An aspartate in a loop near the end of the target chain gave this site a charged edge, right beside a leucine-rich helical patch. The target was a retrotransposon Copia-like N-terminal domain-containing protein from Cuscuta campestris, possibly just one domain of it, and the binder was a two-helix minibinder of 66 residues.

Target sequence: MDSDKTTDKSPSTTSSNSPHLAFTAISNVKLHVPIQLSFSQPNYKKWSRLFLLLVRRFNLHGFLSGSKIPSSADDDEWFQLDAVLQGWILSTVTDEVSDLVISSTSTASELWHMIHALFHDNKPARAMQLEHQFRTTVKGTMSMATYCQTLRNMADWLDDVDAPVSESQLVLQLLRGLPDDL

Starting binder: SLLSAAILLAKLMKKYFKIVEKLEAGEIDLDDLSDDEREEMRIFKERRPSIMAYYEELLAEIKAMQ

Here is the predicted structure of the unmutated complex.
């Protein structure tokens, strides 16, 4: 006897057994975070802002902060959501970043904090390296549009490592990099 | 982008010519400029024809697109 014909059309408004909405969005992370976190071309401030917006939409911030812990070793949904978040993080970073953090972390919170530490450790040294690259960039054979964009990209990288370039400094480097006899 | 490069050069040229105008009118002298402003003025003066040519090339490319 088959009892599957109960036609209750009321949508369920409360369901403790419903899959978390994040499971339905796994393949769409690039729509929410359309950049890749890069260490050599730093963009942590932009990436973290976009990623946190995604996480807040799905009410998962506690998994990143570490305030949300599993209720027991059998809390399967917690571990599945944690794995979803780890997948979202790792799919939105470059291979260089992923290689630095993946072997030493087991939770999304650990991964998140390791990445934060990676991008904030040695900021002064990284800033000095990027400032040198900025000051040695010249137009050469690039078009003027490409040259200006290259300098703006480097200014963005320097802002990410807390060494922002003023517009005056951007203009000065633009001028310094022009061919001498033109 | 082409537009953002053109805006940057336009701002650079406007700043340069405004400072030159004030210097020639005696409203400021070189000691009133920052070290960066003096360096900008020096380089711009040396490379003025090429900077103007780059600006005109950018405008021509923008016009050709729309």
């Amino acid at each position: 006897m088959d009892s599957d014909k109960t036609t209750d059309k009321s949508p369920s408004t409360t369901s403790s057994n419903s899959p978390h909405l994040a499971f339905t969005a796994i393949s769409n992370v690039k729509l929410h975070v359309p950049i890749q976190l890069s260490f050599s071309q730093p963009n942590y401030k932009k990436w973290s802002r976009l990623f946190l917006l995604l996480v807040r939409r799905f009410n998962l911030h506690g998994f990143l902060s570490g305030s949300k812990i599993p209720s027991s070793a059998d809390d399967d949904e917690w571990f599945q959501l944690d794995a979803v978040l780890q997948g979202w993080i790792l799919s939105t970073v470059t291979d260089e970043v992923s290689d630095l953090v993946i072997s030493s972390t087991s939770t999304a919170s650990e991964l998140w904090h390791m990445i934060h530490a990676l991008f904030h450790d040695n900021k002064p040294a990284r800033a000095m390296q990027l400032e040198h690259q900025f000051r040695t960039t010249v137009k050469g054979t690039m078009s003027m549009a490409t040259y200006c964009q290259t300098l703006r990209n480097m200014a963005d990288w320097l802002d990410d490592v807390d060494a922002p370039v003023s517009e005056s400094q951007l203009v000065l480097q633009l001028l310094r990099g022009l061919p001498d006899d033109l | 982008s082409l537009l953002s490069a053109a805006i940057l050069l336009a701002k650079l040229m406007k700043k340069y010519f405004k400072i030159v105008e004030k210097l020639e009118a005696g409203e400021i002298d070189l000691d009133d400029l920052s070290d960066d402003e003096r360096e900008e003025m020096r380089i711009f003066k040396e490379r003025r024809p090429s900077i103007m040519a780059y600006y005109e090339e950018l405008l021509a490319e923008i016009k050709a697109m729309q």

Every structure and binding outcome here was computed rather than measured. Each mutant was built on the current lead, initially the starting binder, and compared with it. Residues numbered 139 and above belong to the target, and the rest to the binder.

## Mutant 1: F44L

F44, on the binder's second helix, only grazed target L175. Given leucine there, the binder was expected to bind worse. The mutant could not be placed reliably on the target. So light a contact hardly explained the loss, though the aromatic ring may have supported the binder's own packing.

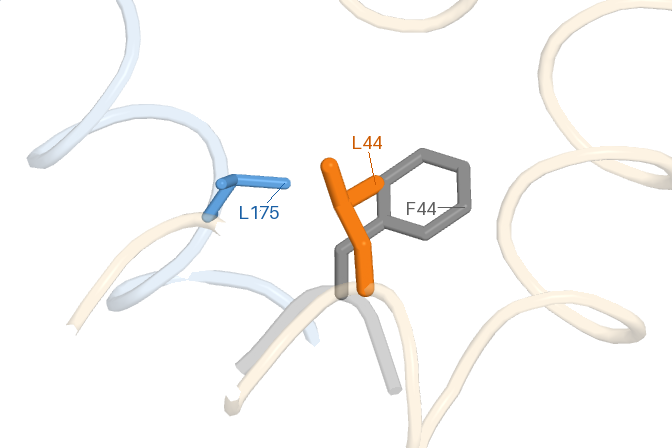
F44L near target L175, with the old side chain in gray, the new one in orange and the target's residues in blue. Dashes in these pictures mark polar contacts in a single prediction; the text goes by what most predictions agree on, which may be fewer bonds.

## Mutant 2: L8Y

L8, on the first helix, rested against target C148 and L174. Compared with the current lead, L8Y was predicted to reduce affinity. No dependable binding geometry emerged. Tyrosine is larger and ends in a polar hydroxyl, so it probably fitted this nonpolar spot less well.

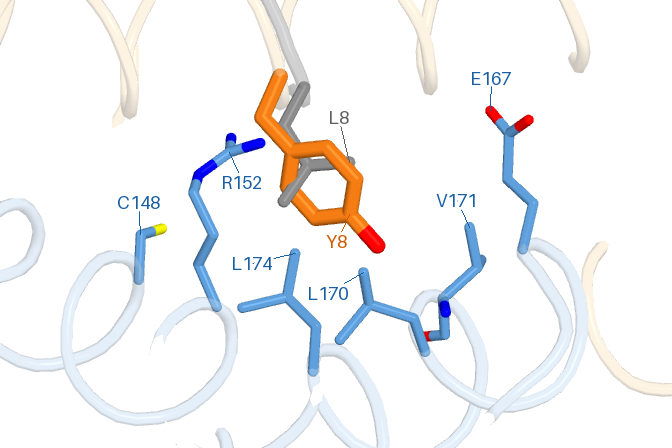
L8Y among target C148, R152, E167, L170, V171 and L174.

## Mutant 3: R47W

R47, on the second helix, formed a salt bridge with the target's loop aspartate, D180. It also hydrogen-bonded to the backbone of L175, R176 and L178 and lay against L178. After R47W, modelled binding moved downward, and the placement became uncertain. Tryptophan has no charge and only one side-chain donor, so it presumably could not rebuild that network.

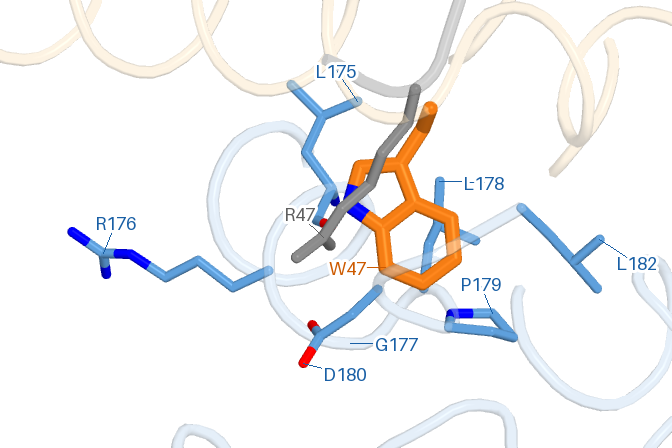
R47W laid onto the earlier design's pose, beside target L175, R176, L178 and D180.

## Mutant 4: R47V

This change put valine in place of the same arginine, the partner of D180 and the nearby target backbone. With R47V introduced, predicted affinity fell. There was no trustworthy complex to inspect. Since both a large and a small hydrophobic residue lost ground, arginine's charge and hydrogen bonding likely mattered more than bulk.

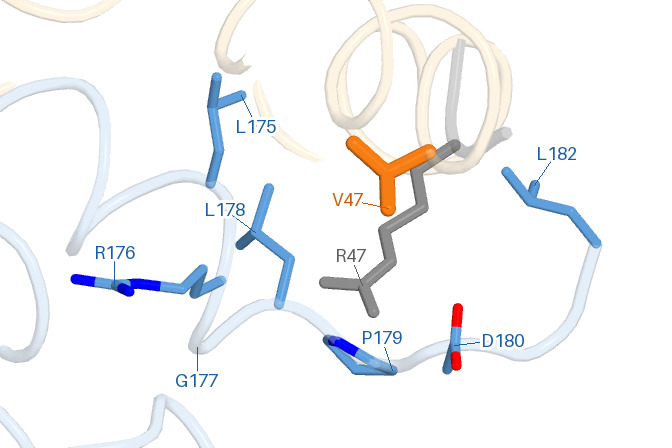
R47V beside the target stretch from L175 to D180, along with L182.

## Mutant 5: S50T

S50, on the second helix, touched L182 in the target's terminal loop. With threonine there, the binder was predicted to bind worse. Its position on the target was unresolved, leaving no contacts to explain the result. Threonine branches at the beta carbon, which may have crowded the spot or suited the helix poorly.

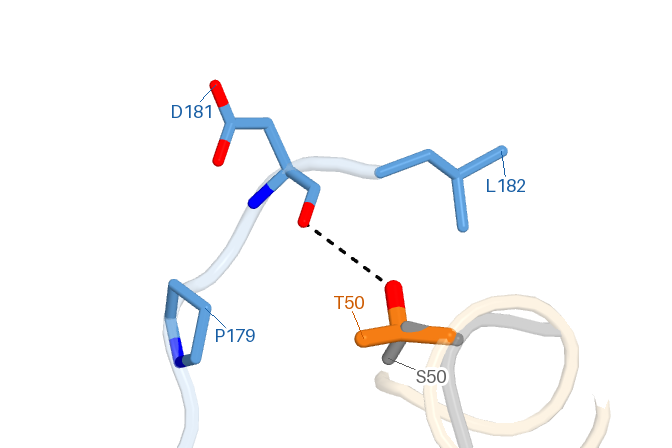
S50T near target P179, D181 and L182.

## Mutant 6: L12K

L12, on the first helix, sat against target V171 and L175. Relative to the current lead, L12K was predicted to weaken binding. The new contacts could not be assigned with confidence. The likely cost was that of pulling a charged amine out of water and onto a hydrophobic surface.

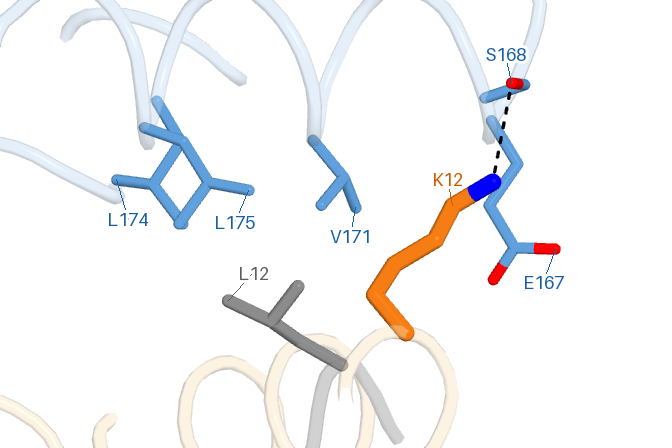
L12K facing target E167, S168, V171, L174 and L175.

## Mutant 7: L9I

L9, also on the first helix, leaned on target M144. Computed binding went down after L9I, and no clear docking arrangement remained. Isoleucine matches leucine in size and is similarly hydrophobic, so its earlier branch point probably spoiled either the fit or the local helix.

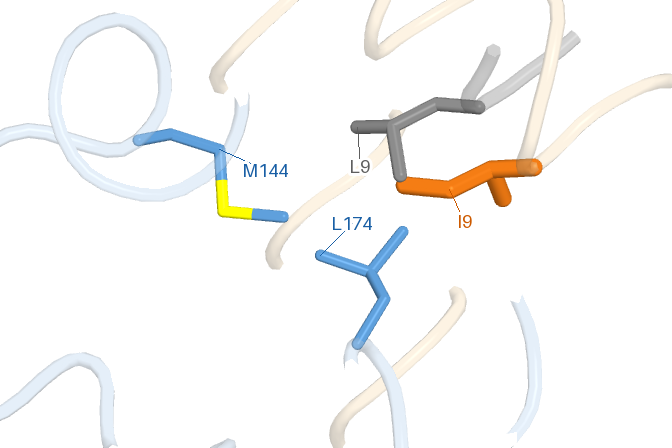
L9I next to target M144 and L174.

## Mutant 8: D36T

D36, early in the second helix, hydrogen-bonded to target Q169 and touched L172. Once D36T was introduced, predicted affinity dropped. The complex was too uncertain to read. Threonine can form hydrogen bonds, but its hydroxyl may have lacked the reach or charge that the carboxylate supplied.

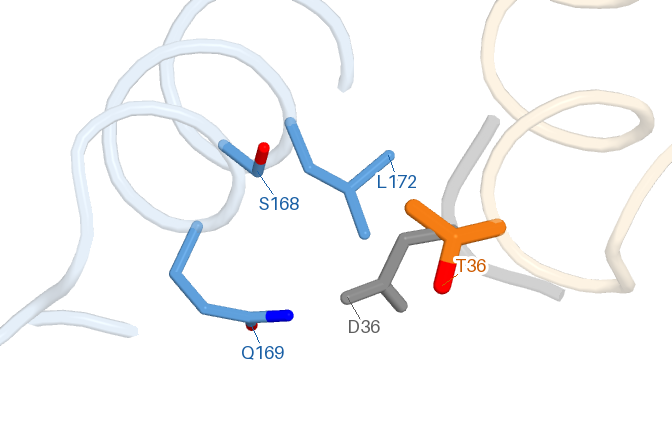
D36T beside target S168, Q169 and L172.

## Mutant 9: I43V

I43, on the second helix, lay across target L175 and R176. Given valine instead, the binder was expected to hold the target less well. No convincing bound arrangement was found. Valine is one carbon smaller and plausibly covered less of the leucine and of the arginine's nonpolar stem.

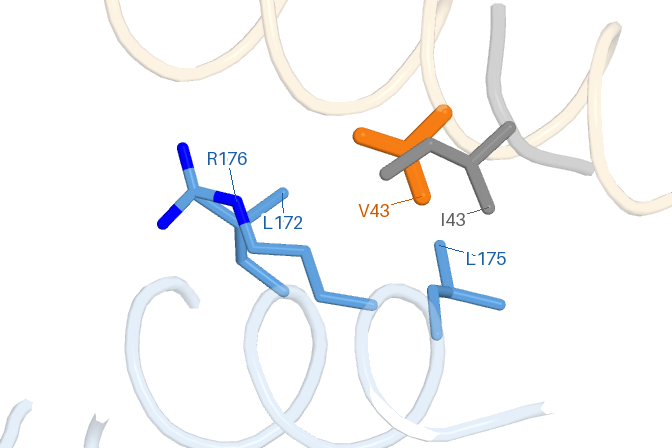
I43V near target L172, L175 and R176.

## Mutant 10: S1G

S1, at the binder's N-terminus ahead of the first helix, made a backbone hydrogen bond with target Q149. Compared with the current lead, S1G was predicted to enhance affinity, and it was carried forward.

G1 only brushed A145 and Q149. Elsewhere, binder E40 lost its hydrogen bond to S168 and its contact with V171, and Y54 came away from L178. Those losses did not explain the gain. One possibility was that the terminus settled more comfortably without serine's particular contact.

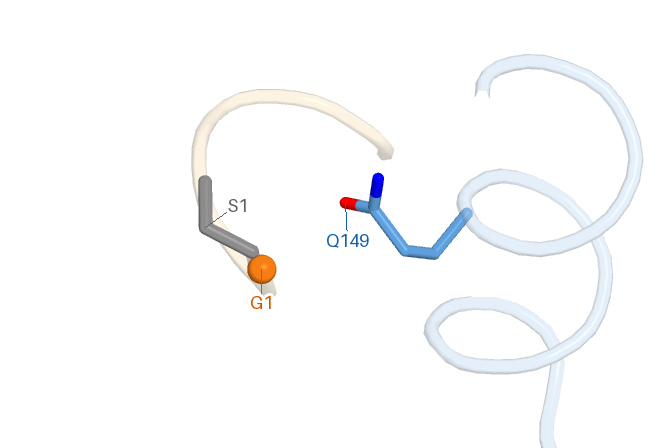
S1G beside target Q149.

## Mutant 11: F44L on the G1 background

In the current lead, now carrying G1, F44 still made only glancing contact with target L175. After F44L, modelled binding moved sharply downward, again without a reliable placement. The same direction on two backgrounds suggested that the ring did more than its target contact revealed.

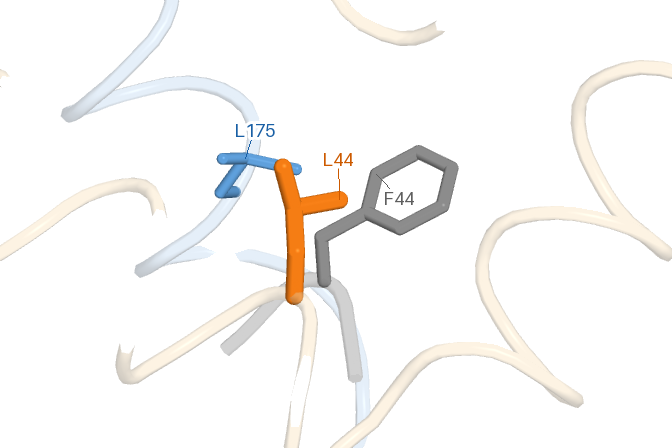
F44L on the G1 background, near target L175.

## Mutant 12: I43E

Here glutamate replaced the isoleucine that covered target L175 and R176. With I43E introduced, predicted affinity fell.

E43 kept both contacts and added a salt bridge to R176, while E40 regained its S168 hydrogen bond and V171 contact. However, L12 and E40 both lost L175, D36 lost its packing against L172, and binder E46 ended up near the like-charged D180. The lost packing and the repulsion apparently outweighed the new ion pair. Together with I43V, this pointed to a need for a full-sized hydrophobic side chain.

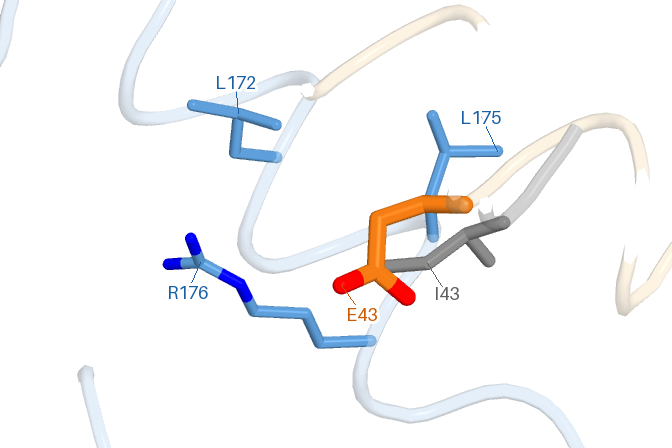
I43E with target L172, L175 and R176.

## Mutant 13: F44I

This time isoleucine replaced F44, at the fringe of target L175. The binder was predicted to bind far worse, and its bound position could not be pinned down. Neither aliphatic residue had stood in for phenylalanine, so hydrophobicity alone seemed insufficient. The ring's size or flat shape may have helped hold the binder's helices in register.

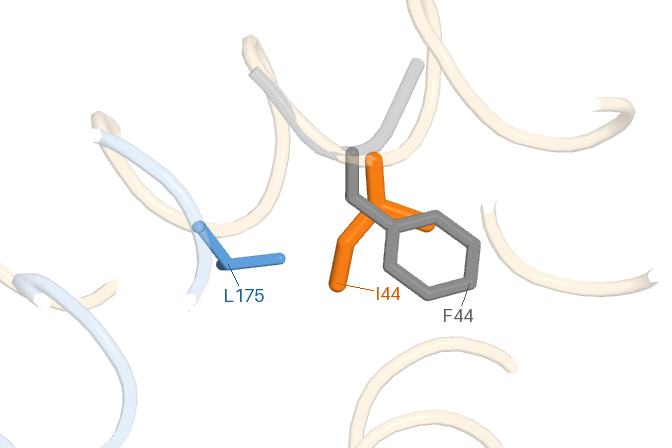
F44I near target L175.

## Mutant 14: D36T on the G1 background

D36 still hydrogen-bonded to target Q169 and rested on L172. Against the current lead, D36T was predicted to lower affinity. As before, no credible complex resulted. The repeat was consistent with a preference for the carboxylate, or with a penalty for beta branching at this point in the helix.

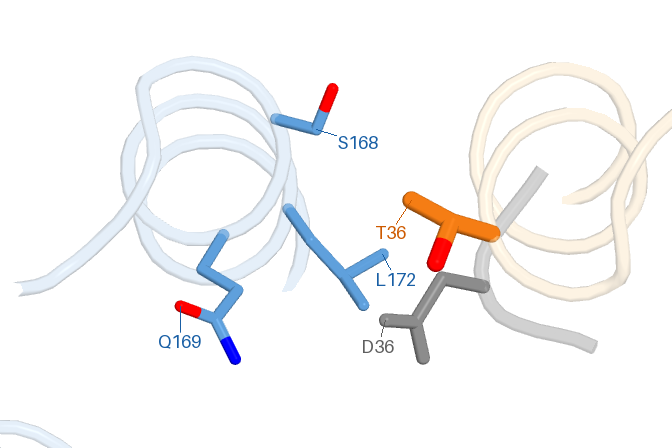
D36T on the G1 background, beside target S168, Q169 and L172.

## Mutant 15: S50E

S50 had no persistent target contact in the current lead. After S50E, computed binding declined steeply. The mutant's placement was unreliable, so contacts offered no explanation. A negative charge near target D180 and D181 could have been repelled, and the earlier threonine result hinted that there was also little room for anything larger than serine.

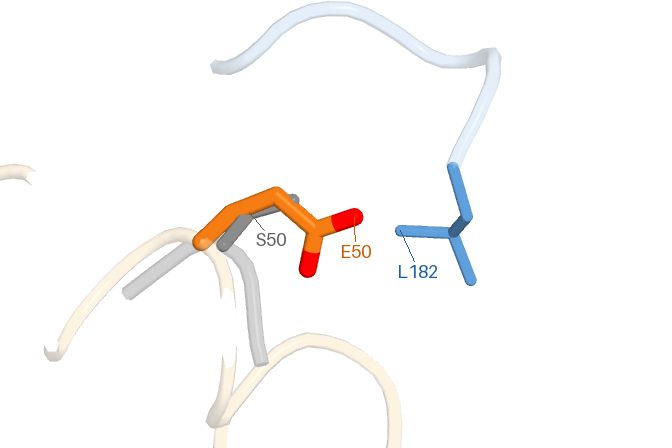
S50E near target L182.

## Mutant 16: G1W

G1 made only faint contact with target A145 and Q149. With G1W introduced, predicted affinity rose greatly, and this mutant became the current lead.

W1 itself merely grazed Q149, but the binder shifted on the target. L2 gained contacts with A145 and Q149, A5 moved from A145 and C148 to Q149, and L8 left C148. The benefit may have come from reseating the first helix, since the tryptophan was doing little directly. With both glycine and tryptophan ranking above serine, no simple size rule accounted for this position.

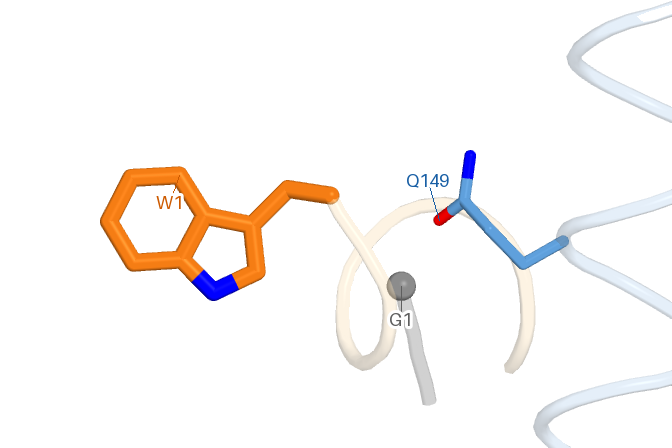
G1W beside target Q149, with the old binder laid onto the new pose.

## Mutant 17: E40I

In the shifted complex, E40 on the second helix lay against target S168, V171, L172 and L175. Given isoleucine there, the binder was expected to bind better, and the change was kept alongside W1.

I40 contacted S168, V171 and L172. Binder Y16 now reached S168 and D36 hydrogen-bonded to it, while I43 lost L175. The glutamate had held a charge against a mostly nonpolar surface, so isoleucine probably offered similar packing at a lower desolvation cost.

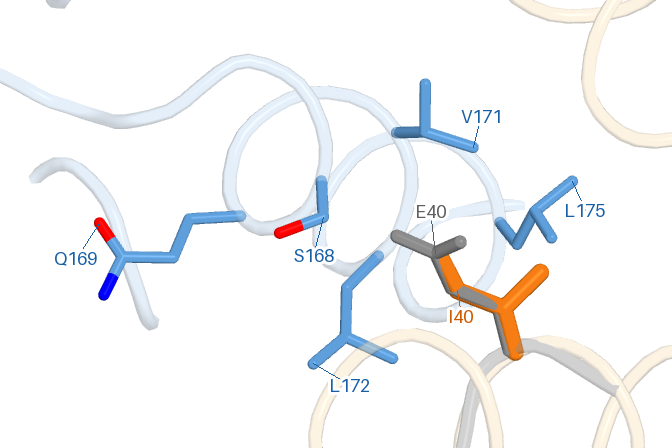
E40I among target S168, Q169, V171, L172 and L175.

## Mutant 18: V20L

V20, on the first helix, had no lasting contact with the target. Compared with the current lead, V20L was predicted to leave affinity about the same, and it was not kept.

L20 also stayed clear of the target. D36 gained a hydrogen bond and packing with Q169, and I43 recovered L175, while L2 lost A145. A conservative swap away from the interface presumably had little to act on.

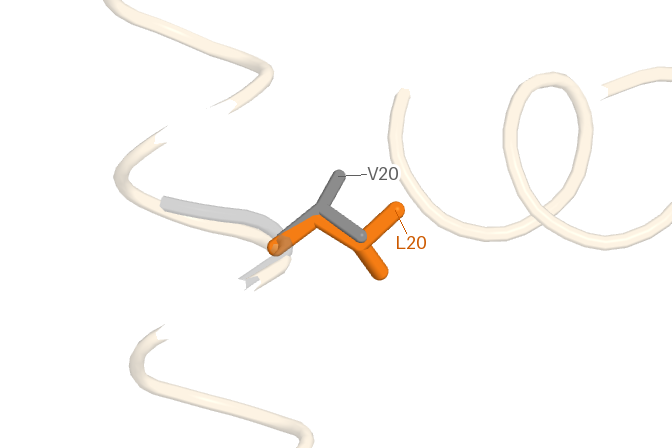
V20L, with no target residue close enough to be drawn.

## The overall best design and what the target favored

The best design was mutant 17, which differed from the start by S1W, reached through glycine, and E40I. It was predicted to bind far better than the starting binder, and its interface was modelled with confidence.

Final binder: WLLSAAILLAKLMKKYFKIVEKLEAGEIDLDDLSDDEREIMRIFKERRPSIMAYYEELLAEIKAMQ

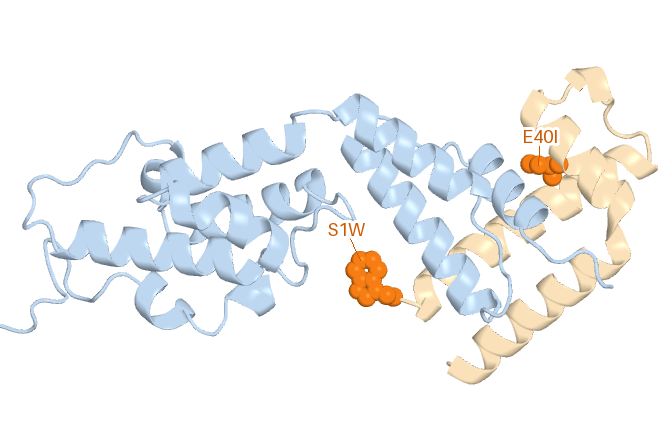
The whole final complex, with the target in pale blue, the binder in pale orange and the side chains changed by S1W and E40I as orange spheres.

The predictions favored a hydrophobic center. In the final complex, binder L9, L12, M13, Y16, I40 and I51 covered the target patch made of L170, V171, L172, L174 and L175, with I43 against R176 and L8 against R152. Shape counted too: leucine was preferred over the alternatives tried at 8, 9 and 12, and isoleucine at 40 and 43. Binder Y54, E57, L58 and E61 gathered around target M144, although those positions were never varied.

Around that center, the predictions favored well-matched polar groups. These were arginine at 47, pairing with D180 and the backbone of L175 and L178, aspartate at 36, hydrogen-bonding to S168, and a small serine at 50 beside L182. The salt bridge from binder K15 to E167 and the hydrogen bonds from E61 to S143, M144 and A145 added to this rim but went untested. Phenylalanine at 44 and tryptophan at 1 were also preferred despite scant direct contact.

The things to avoid, according to the predictions, were charges against the hydrophobic patch at 12, 40 or 43, hydrophobic replacements for R47, a larger or acidic residue at 50, threonine at 36, and an aliphatic substitute for the ring at 44.